Client: How does a nanobody grip a site where greasy side chains mingle with polar groups that are costly to strip of water? The target is an Actinomycetes protein of the nuclear transport factor 2 family.

Target: MSSGRFSGTASPEEAVERQFDAYNRQALEEFLACFADSVELLVDGVTAASGKEALREIYGRQFAQAPVKATSLARLRQGEWIVDHERIDGPALPSMSVLALYRVRDGLIDQVQFLGQQVEA

Starting nanobody: EVQLVESGGGVVQPGGSLRLSCAASGFTISTRNLYWYRQAAGIERELIASINKEGTTKYVKSVKGRFTISRDNSENTMYLQMNSLRAEDTGLYYCATIREPVIGGIPDLHWGQGTLVTVSS

Modelled complex:
């Protein structure tokens, strides 16, 4: 396999960046399009949501509440995985920080793990 | 079921004081971060004070030094002592806590119904 060549499939970095951009515009359908239909979302190792419709319900509620902005403080890649140290801020919501792990397959995120979530007082 | 009920609002002259209460049921406040928000007419709710699980407090600049957040774990109740009230403090005051489980970097809040504070001469 040639180093660095892709067959038009988004890299893990590109897939996560696309998701970040859609999130920061609160563009729900663009955001959801970044995920595989079979996506799983885990919080501290426990499944919190399965499938795109569960994500639509969760993020639909969040995007309707108030504007938020996610910032990547640090990002690492290992194979199919992106590890992100994220901060989420909003004028009407408490700030939040977390380690987010994204598994990217076929240009789509099919697993998200949130570890060590802290919500600012 | 998680519920928060605010009370203690009323009409007060500039320079006066009020103490707001937030009675919680369906959860134990000692394990939660707790927040006071206010909403003036035509403006989005704004976070004004917080107290974390460890008892650390934070305030926005416009209320720091005048308002004091506190809690009484034995009564499962949070308080906001408001001193040196000004006309711009007029608004609907809400208490809030983070909806659990926290899912995926998204602060999501349980709200009370609000208590009205009117500062007028």
């Amino acid at each position: 396999m040639s180093s660095g060549r892709f067959s038009g499939t988004a890299s893990p970095e590109e897939a996560v960046e696309r998701q970040f951009d859609a999130y920061n515009r609160q563009a729900l359908e663009e955001f959801l399009a970044c995920f595989a239909d079979s996506v799983e979302l885990l919080v501290d190792g426990v499944t919190a949501a399965s499938g795109k419709e569960a994500l639509r319900e969760i993020y639909g509620r969040q995007f309707a509440q108030a504007p938020v902005k996610a910032t990547s403080l640090a990002r690492l890649r290992q194979g199919e995985w992106i590890v992100d140290h994220e901060r989420i801020d909003g004028p009407a919501l408490p700030s939040m920080s977390v380690l987010a792990l994204y598994r990217v397959r076929d240009g789509l995120i099919d697993q998200v793990q949130f570890l060590g979530q802290q919500v600012e007082a | 079921e998680v519920q928060l009920v605010e009370s203690g609002g009323g009409v007060v002259q500039p320079g006066g004081s009020l103490r707001l209460s937030c009675a919680a049921s369906g959860f134990t406040i000692s394990t939660r971060n707790l927040y006071w928000y206010r909403q003036a007419a035509g403006i989005e709710r704004e976070l004004i004070a917080s107290i974390n699980k460890e008892g650390t407090t934070k305030y926005v600049k416009s209320v720091k030094g005048r308002f004091t957040i506190s809690r009484d774990n034995s009564e499962n109740t949070m308080y906001l002592q408001m001193n040196s009230l000004r006309a711009e403090d007029t608004g609907l005051y809400y208490c809030a806590t983070i909806r659990e489980p926290v899912i995926g970097g998204i602060p999501d809040l349980h709200w009370g119904q609000g208590t009205l504070v009117t500062v007028s001469s």

Consultant: It must cover the grease while satisfying those polar groups. Every structure and outcome here is computed, not measured. Numbering runs sequentially along each chain, without an antibody scheme.

Client: The first step is Ile29→Leu/Thr56→Ser/Pro101→Ile/Ile106→Gln. Only Ile106, in the binder's CDR3 loop, has steady contacts, with target Tyr59 and Gln62. What happens?

Consultant: The modelled interaction gets weaker, with no reliable pose. Making a packing residue polar may be responsible, but nothing isolates it.

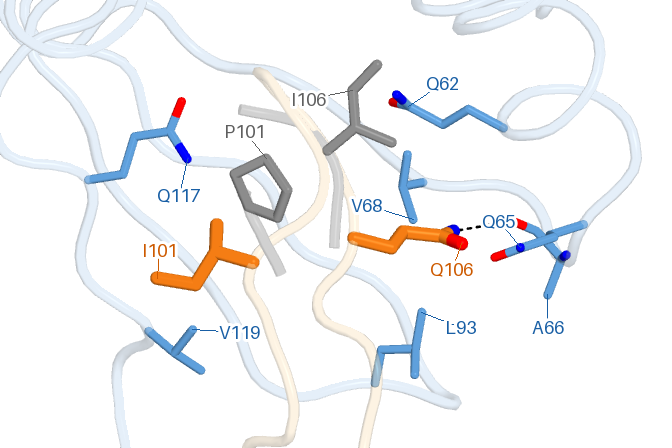
Ile106→Gln/Pro101→Ile near target Gln62 and Val119, with old side chains gray, new ones orange and target residues blue. The close-ups each come from a single predicted structure, whose polar contacts are dashed; the description keeps to bonds found in a majority of the models.

Client: Back on the starting design, what about Val102→Leu/Gly104→Arg/Gly105→Glu/Pro107→Tyr? The valine and glycines make backbone hydrogen bonds to target Gln117; the proline meets target Met96.

Consultant: This is predicted to be harmful. Placement becomes uncertain, perhaps because large charged residues cannot fit where the glycines sit.

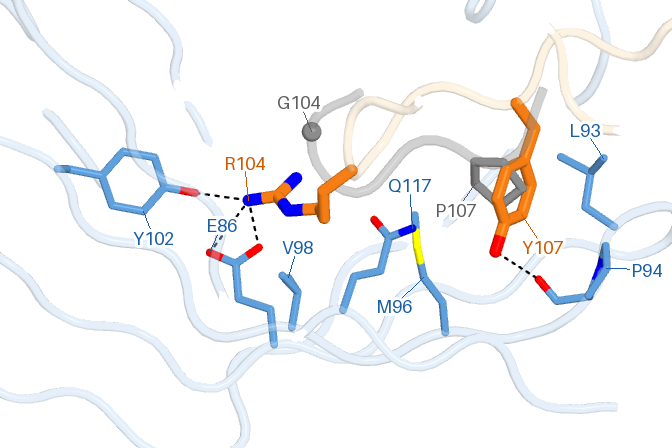
Pro107→Tyr/Gly104→Arg near target Met96 and Gln117.

Client: And Ile51→Leu/Asn52→Ser/Gly104→Ser/Leu109→Asp? In CDR2, Ile51 grazes target Ala121 and Asn52 rests against it. Gly104 bonds to target Gln117, and Leu109 covers target Leu93 and Pro94.

Consultant: The modelled interaction weakens and no convincing pose emerges. Aspartate plausibly suits that nonpolar patch poorly.

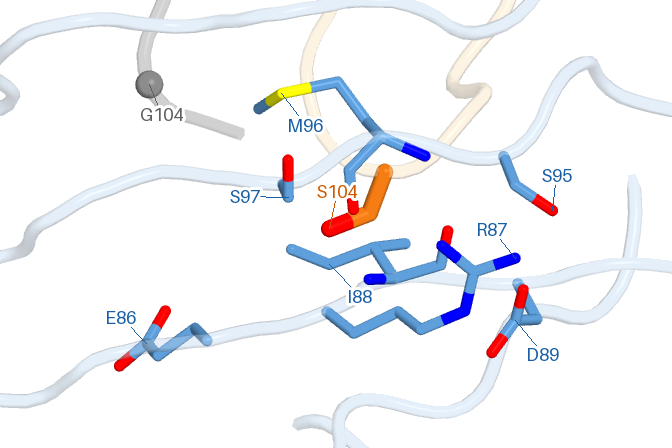
Gly104→Ser, overlaid on the earlier pose, near target Ile88 and Met96.

Client: Tyr35→His/Gly104→Trp changes that glycine and a CDR1 tyrosine, which touches target Pro94 and Ala121 and bonds to the target's Glu120 backbone.

Consultant: The pair is predicted to be harmful. Without a dependable pose, crowding by tryptophan is only a guess.

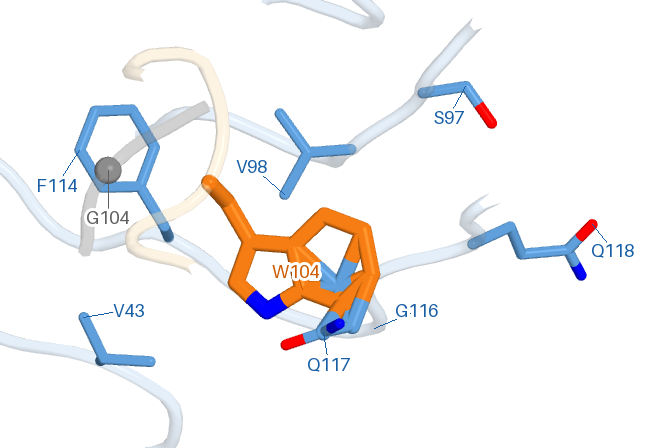
Gly104→Trp near target Val98 and Phe114.

Client: What of Tyr35→Phe/Arg99→Tyr/Gly105→Asn/Asp108→Thr? Tyr35 and Gly105 make the hydrogen bonds described, Arg99 has no steady partner, and Asp108 forms a salt bridge with target Arg61.

Consultant: The modelled interaction is weaker, its geometry unresolved. Removing both a hydroxyl and a charge may cost polar contacts.

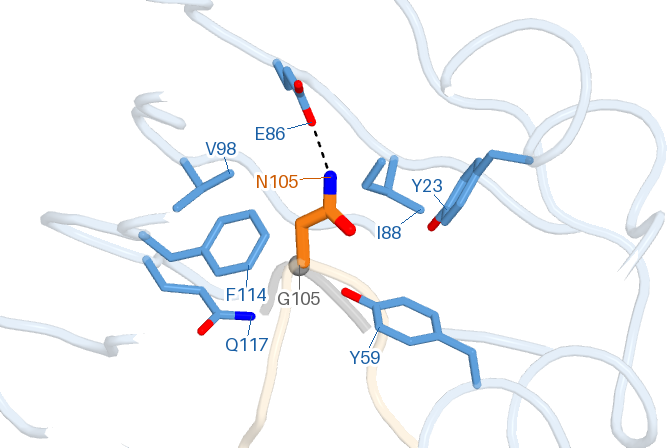
Gly105→Asn near target Tyr23 and Gln117.

Client: And Ile106→Val/Asp108→Gly, shortening the residues against target Tyr59, Gln62 and Arg61?

Consultant: It is predicted to be harmful, so the starting design remains the incumbent. No pose is trustworthy, though glycine's inability to keep the salt bridge could matter.

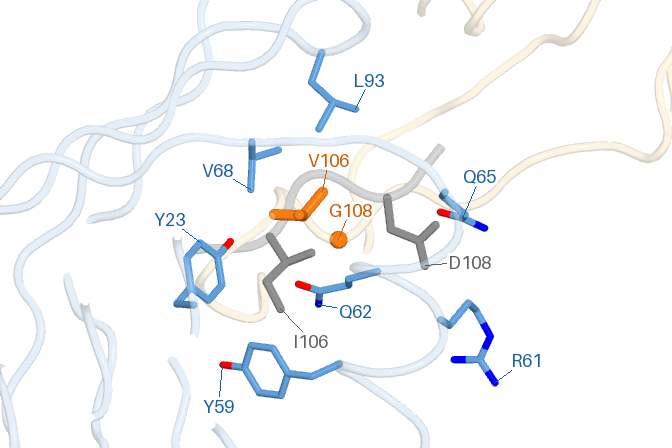
Ile106→Val/Asp108→Gly near target Tyr59, Arg61 and Gln62.

Client: Next is Val102→Ile/Pro107→Ile, at the positions contacting target Gln117 and Met96.

Consultant: The modelled interaction gets stronger, making this the incumbent. Binder Ile102 keeps the backbone bond and reaches target Val119. Binder Ile107 lies against target Leu93 and Pro94, its backbone bonding to target Gln62. Elsewhere, the loop gains target Phe114 and Tyr23. Added nonpolar surface and a backbone freed from proline may both contribute.

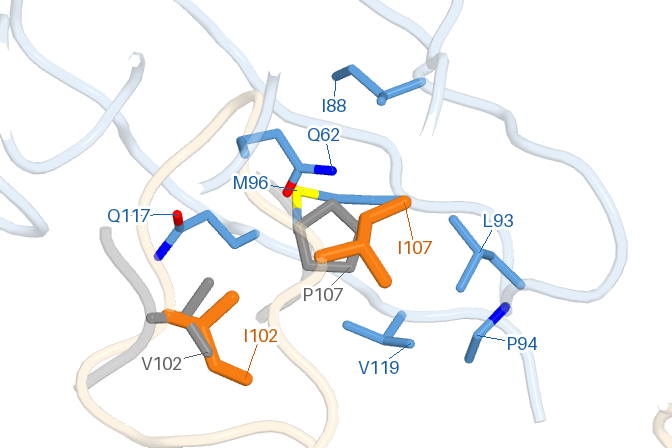
Pro107→Ile/Val102→Ile near target Leu93, Pro94 and Val119.

Client: On top of that comes Pro101→Ile/Ile103→Val/Gly104→Pro/Ile106→Leu. Pro101 lacks steady contacts, and Ile103 touches target Leu41, Ile58 and Phe114. Gly104 now bonds to target Tyr59, while Ile106 meets target Ile58, Tyr59 and Gln62.

Consultant: The modelled interaction becomes far stronger, and all four mutations carry forward. Ile101 reaches target Met96, Val103 adds target Tyr59, and Leu106 lies along target Arg61 and Gln62. Pro104 nestles against target Val98, Phe114 and Gln117, with a backbone bond to target Gln62. Binder Ile102 loses its contacts, but framework Leu47 gains a backbone bond with target Pro91. Proline may stiffen the loop while filling a hydrophobic hollow, although the credit belongs to the set.

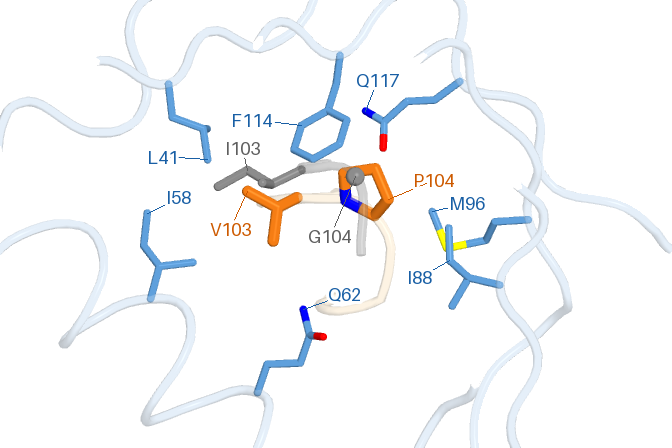
Ile103→Val/Gly104→Pro near target Leu41, Gln62 and Phe114.

Client: What about Ile29→Val, at a CDR1 position with no steady target contact?

Consultant: It is predicted to be harmless but is not kept. Valine finds no partner either, which probably explains the indifference.

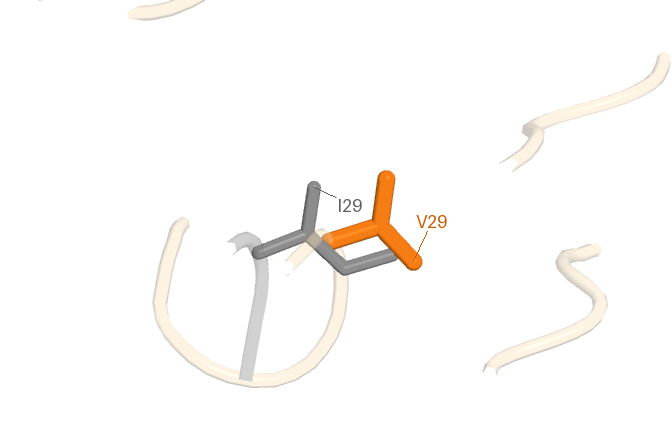
Ile29→Val, with no target residue close enough to draw.

Client: And Thr56→Val? This CDR2 threonine now leans on target Ala121.

Consultant: The modelled interaction is about the same, and the incumbent stays. Valine keeps the contact, suggesting that the hydroxyl is dispensable.

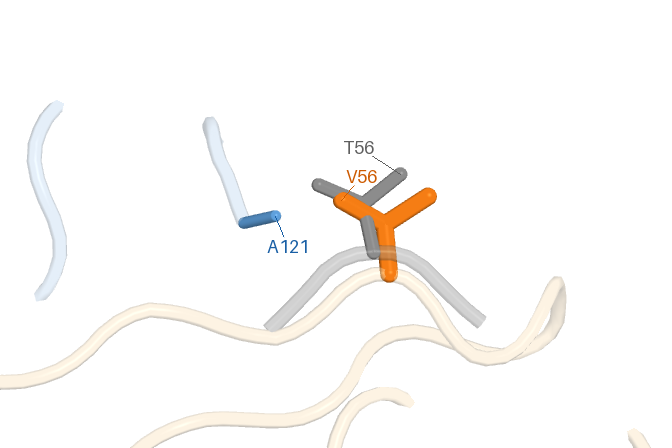
Thr56→Val beside target Ala121.

Client: Asn52→Ser/Thr56→Ser shrinks two residues resting on target Ala121.

Consultant: Predicted to be harmless, it leaves the incumbent in place. Both serines only brush that alanine, while binder Tyr35 regains its bond to target Glu120. Packing here seems minor or easily compensated.

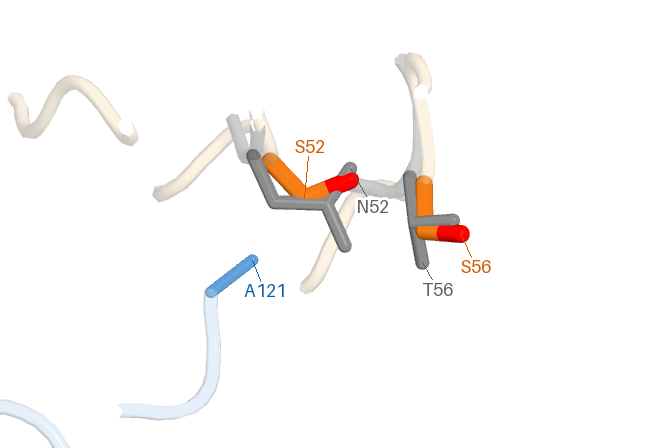
Asn52→Ser/Thr56→Ser beside target Ala121.

Client: How about Gly105→Lys? The glycine lightly touches target Tyr23, Gln62, Val68, Ile88, Leu93 and Met96.

Consultant: The modelled interaction gets far weaker. Lysine contacts target Tyr23 and Ile88, bonds through its backbone to target Gln62, and even forms a salt bridge with target Glu86. However, binder Leu47, Thr56 and Val103 each lose some packing. Squeezing a long, charged residue into this enclosed spot probably costs more than its contacts repay.

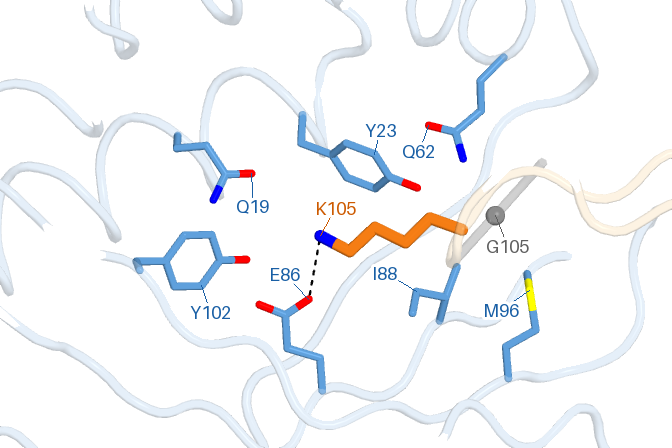
Gly105→Lys near target Tyr23, Glu86 and Ile88.

Client: Then Asn33→Lys/Asn52→Ser? Asn33, in CDR1, skims target Val119, and Asn52 meets target Ala121.

Consultant: That step is predicted to be harmful. Lys33 bonds to the target's Val119 backbone, while binder positions 52 and 56 loosen from target Ala121. Since Ser52 is tolerated alongside Ser56, lysine is the likelier cause, though the contacts do not show why.

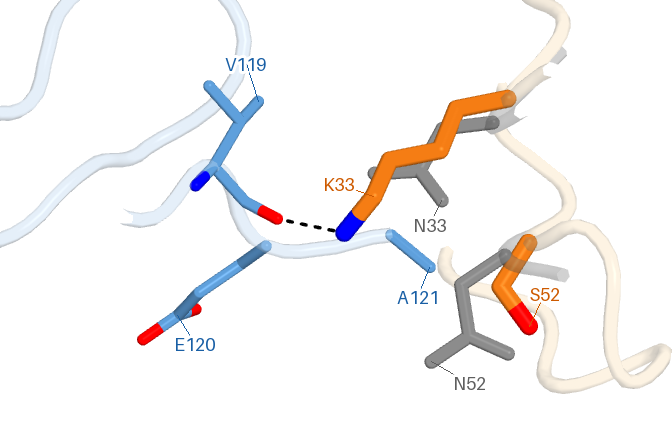
Asn33→Lys/Asn52→Ser near target Val119, Glu120 and Ala121.

Client: Consider Tyr35→Asp/Pro104→Met/Gly105→Asp/Leu106→Met. Tyr35 covers target Pro94, Pro104 sits against target Val98 and Phe114, Gly105 occupies its enclosed spot, and Leu106 flanks target Arg61 and Gln62.

Consultant: The modelled interaction is far weaker, with no credible pose. Carboxylates in largely nonpolar surroundings are a plausible reason.

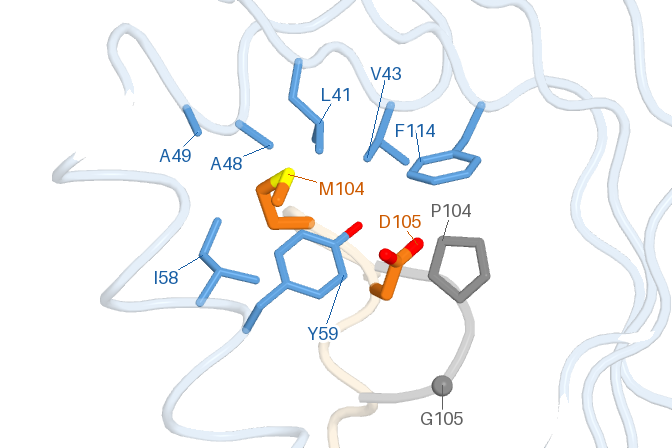
Pro104→Met/Gly105→Asp, overlaid on the earlier pose, near target Leu41, Tyr59 and Phe114.

Client: And Leu109→Phe? In the incumbent, this CDR3 leucine has no steady contact.

Consultant: It is predicted to be helpful and joins the incumbent. Phenylalanine reaches target Leu93, so the larger ring apparently spans a gap that leucine leaves open.

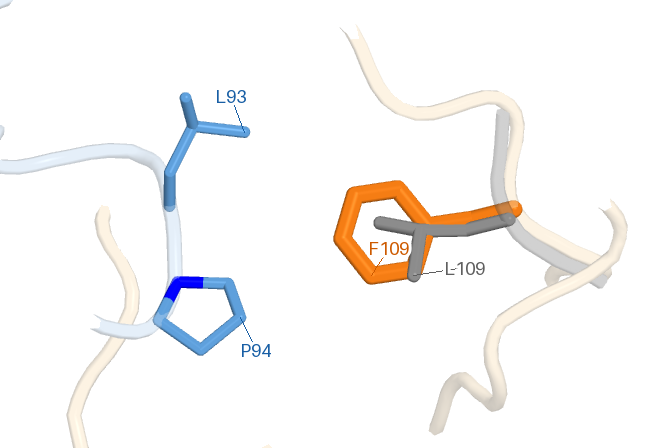
Leu109→Phe near target Leu93 and Pro94.

Client: What about Pro104→Leu/Leu106→Phe? Pro104 touches target Ile88, Val98, Phe114 and Gln117 and bonds to target Gln62; Leu106 still flanks target Arg61 and Gln62.

Consultant: The modelled interaction weakens. Leu104 keeps much of the packing and makes backbone bonds to target Tyr23 and Gln117, while Phe106 adds target Ile58 and Gln65. Yet binder Asp108 loses its salt bridge to target Arg61. That loss, or a floppier loop, may outweigh the gains.

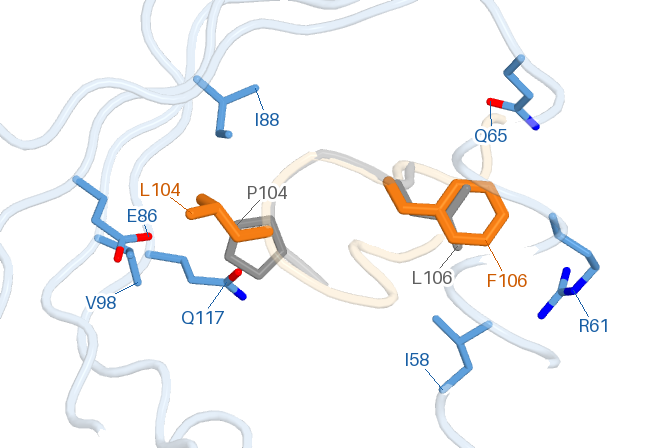
Pro104→Leu/Leu106→Phe near target Arg61, Ile88 and Val98.

Client: And Tyr35→Asn alone, replacing the ring against target Pro94?

Consultant: This mutation is predicted to be harmful. Asparagine hardly reaches the proline, and binder Ser50 trades its hydrogen bond to target Ala121 for packing. The aromatic face probably provides cover that a small amide cannot.

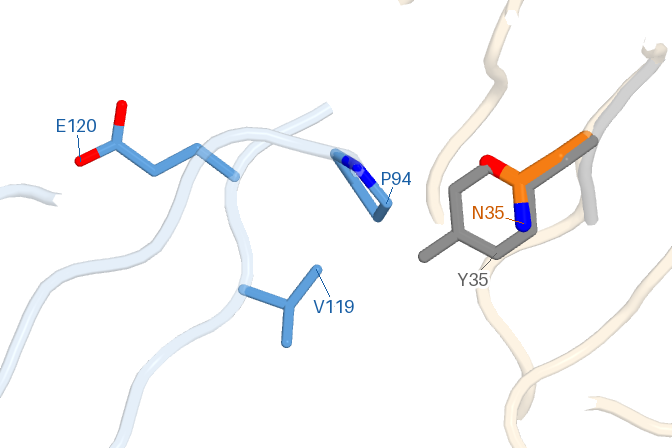
Tyr35→Asn near target Pro94 and Glu120.

Client: What does Pro104→Met/Gly105→Thr do? The proline fills the hollow by target Val98 and Phe114, and the glycine grazes target Gln62, Ile88 and Met96, among others.

Consultant: It makes the modelled interaction far weaker. Met104 still occupies the hollow and Thr105 bonds to target Gln62, but binder Ile101, Val103 and Ile107 lose target Met96, Tyr59 and Leu93, respectively. Extra bulk seems to displace the neighbors.

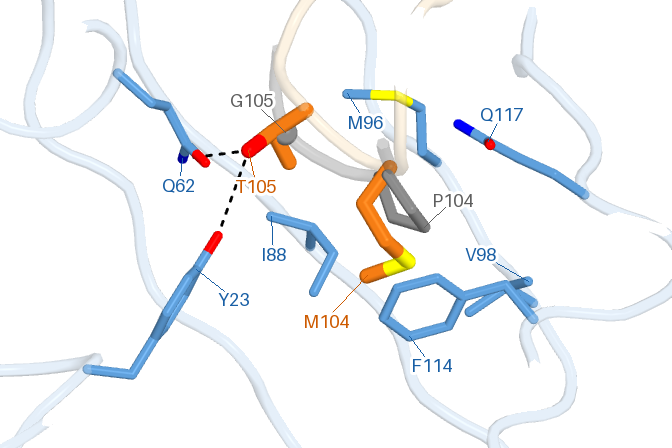
Pro104→Met/Gly105→Thr near target Gln62, Ile88 and Phe114.

Client: Which design comes out best overall?

Consultant: The one carrying Pro101→Ile/Val102→Ile/Ile103→Val/Gly104→Pro/Ile106→Leu/Pro107→Ile/Leu109→Phe, all in CDR3. Its interface is confidently predicted, and its modelled interaction is far stronger than the starting design's.

Final nanobody: EVQLVESGGGVVQPGGSLRLSCAASGFTISTRNLYWYRQAAGIERELIASINKEGTTKYVKSVKGRFTISRDNSENTMYLQMNSLRAEDTGLYYCATIREIIVPGLIDFHWGQGTLVTVSS

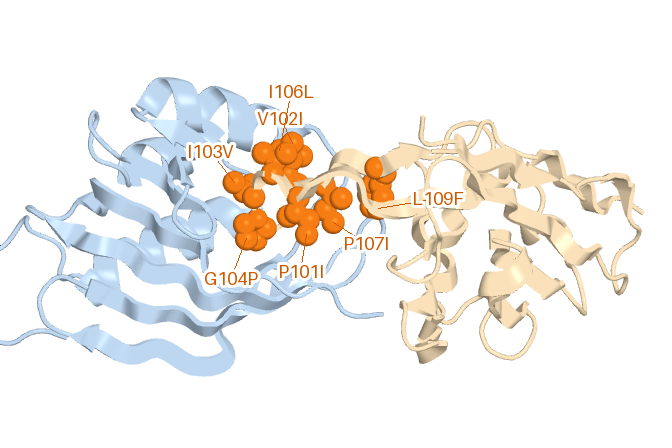
The final complex, with the target pale blue, the binder pale orange and the changed side chains as orange spheres.

Client: So what does this target want from a binder?

Consultant: The predictions favor a hydrophobic, closely fitted CDR3. That means Val103 against target Leu41, Ile58 and Tyr59, Pro104 against target Val98 and Phe114, and glycine at binder position 105. Nonpolar Ile101 and Ile107 and aromatic Phe109 and Tyr35 together cover target Leu93, Pro94 and Met96. Leu106 and acidic Asp108 engage target Arg61, while framework Tyr37 and Leu47 bond to the target backbone. Binder positions 29, 52 and 56 tolerate the conservative changes tried.

The predictions disfavor bulk or charge at binder position 105, a small polar residue at 35 and, judging only from combined mutations, replacing Pro104 or Asp108. New contacts appear to be a poor trade when they dislodge the rest of the loop.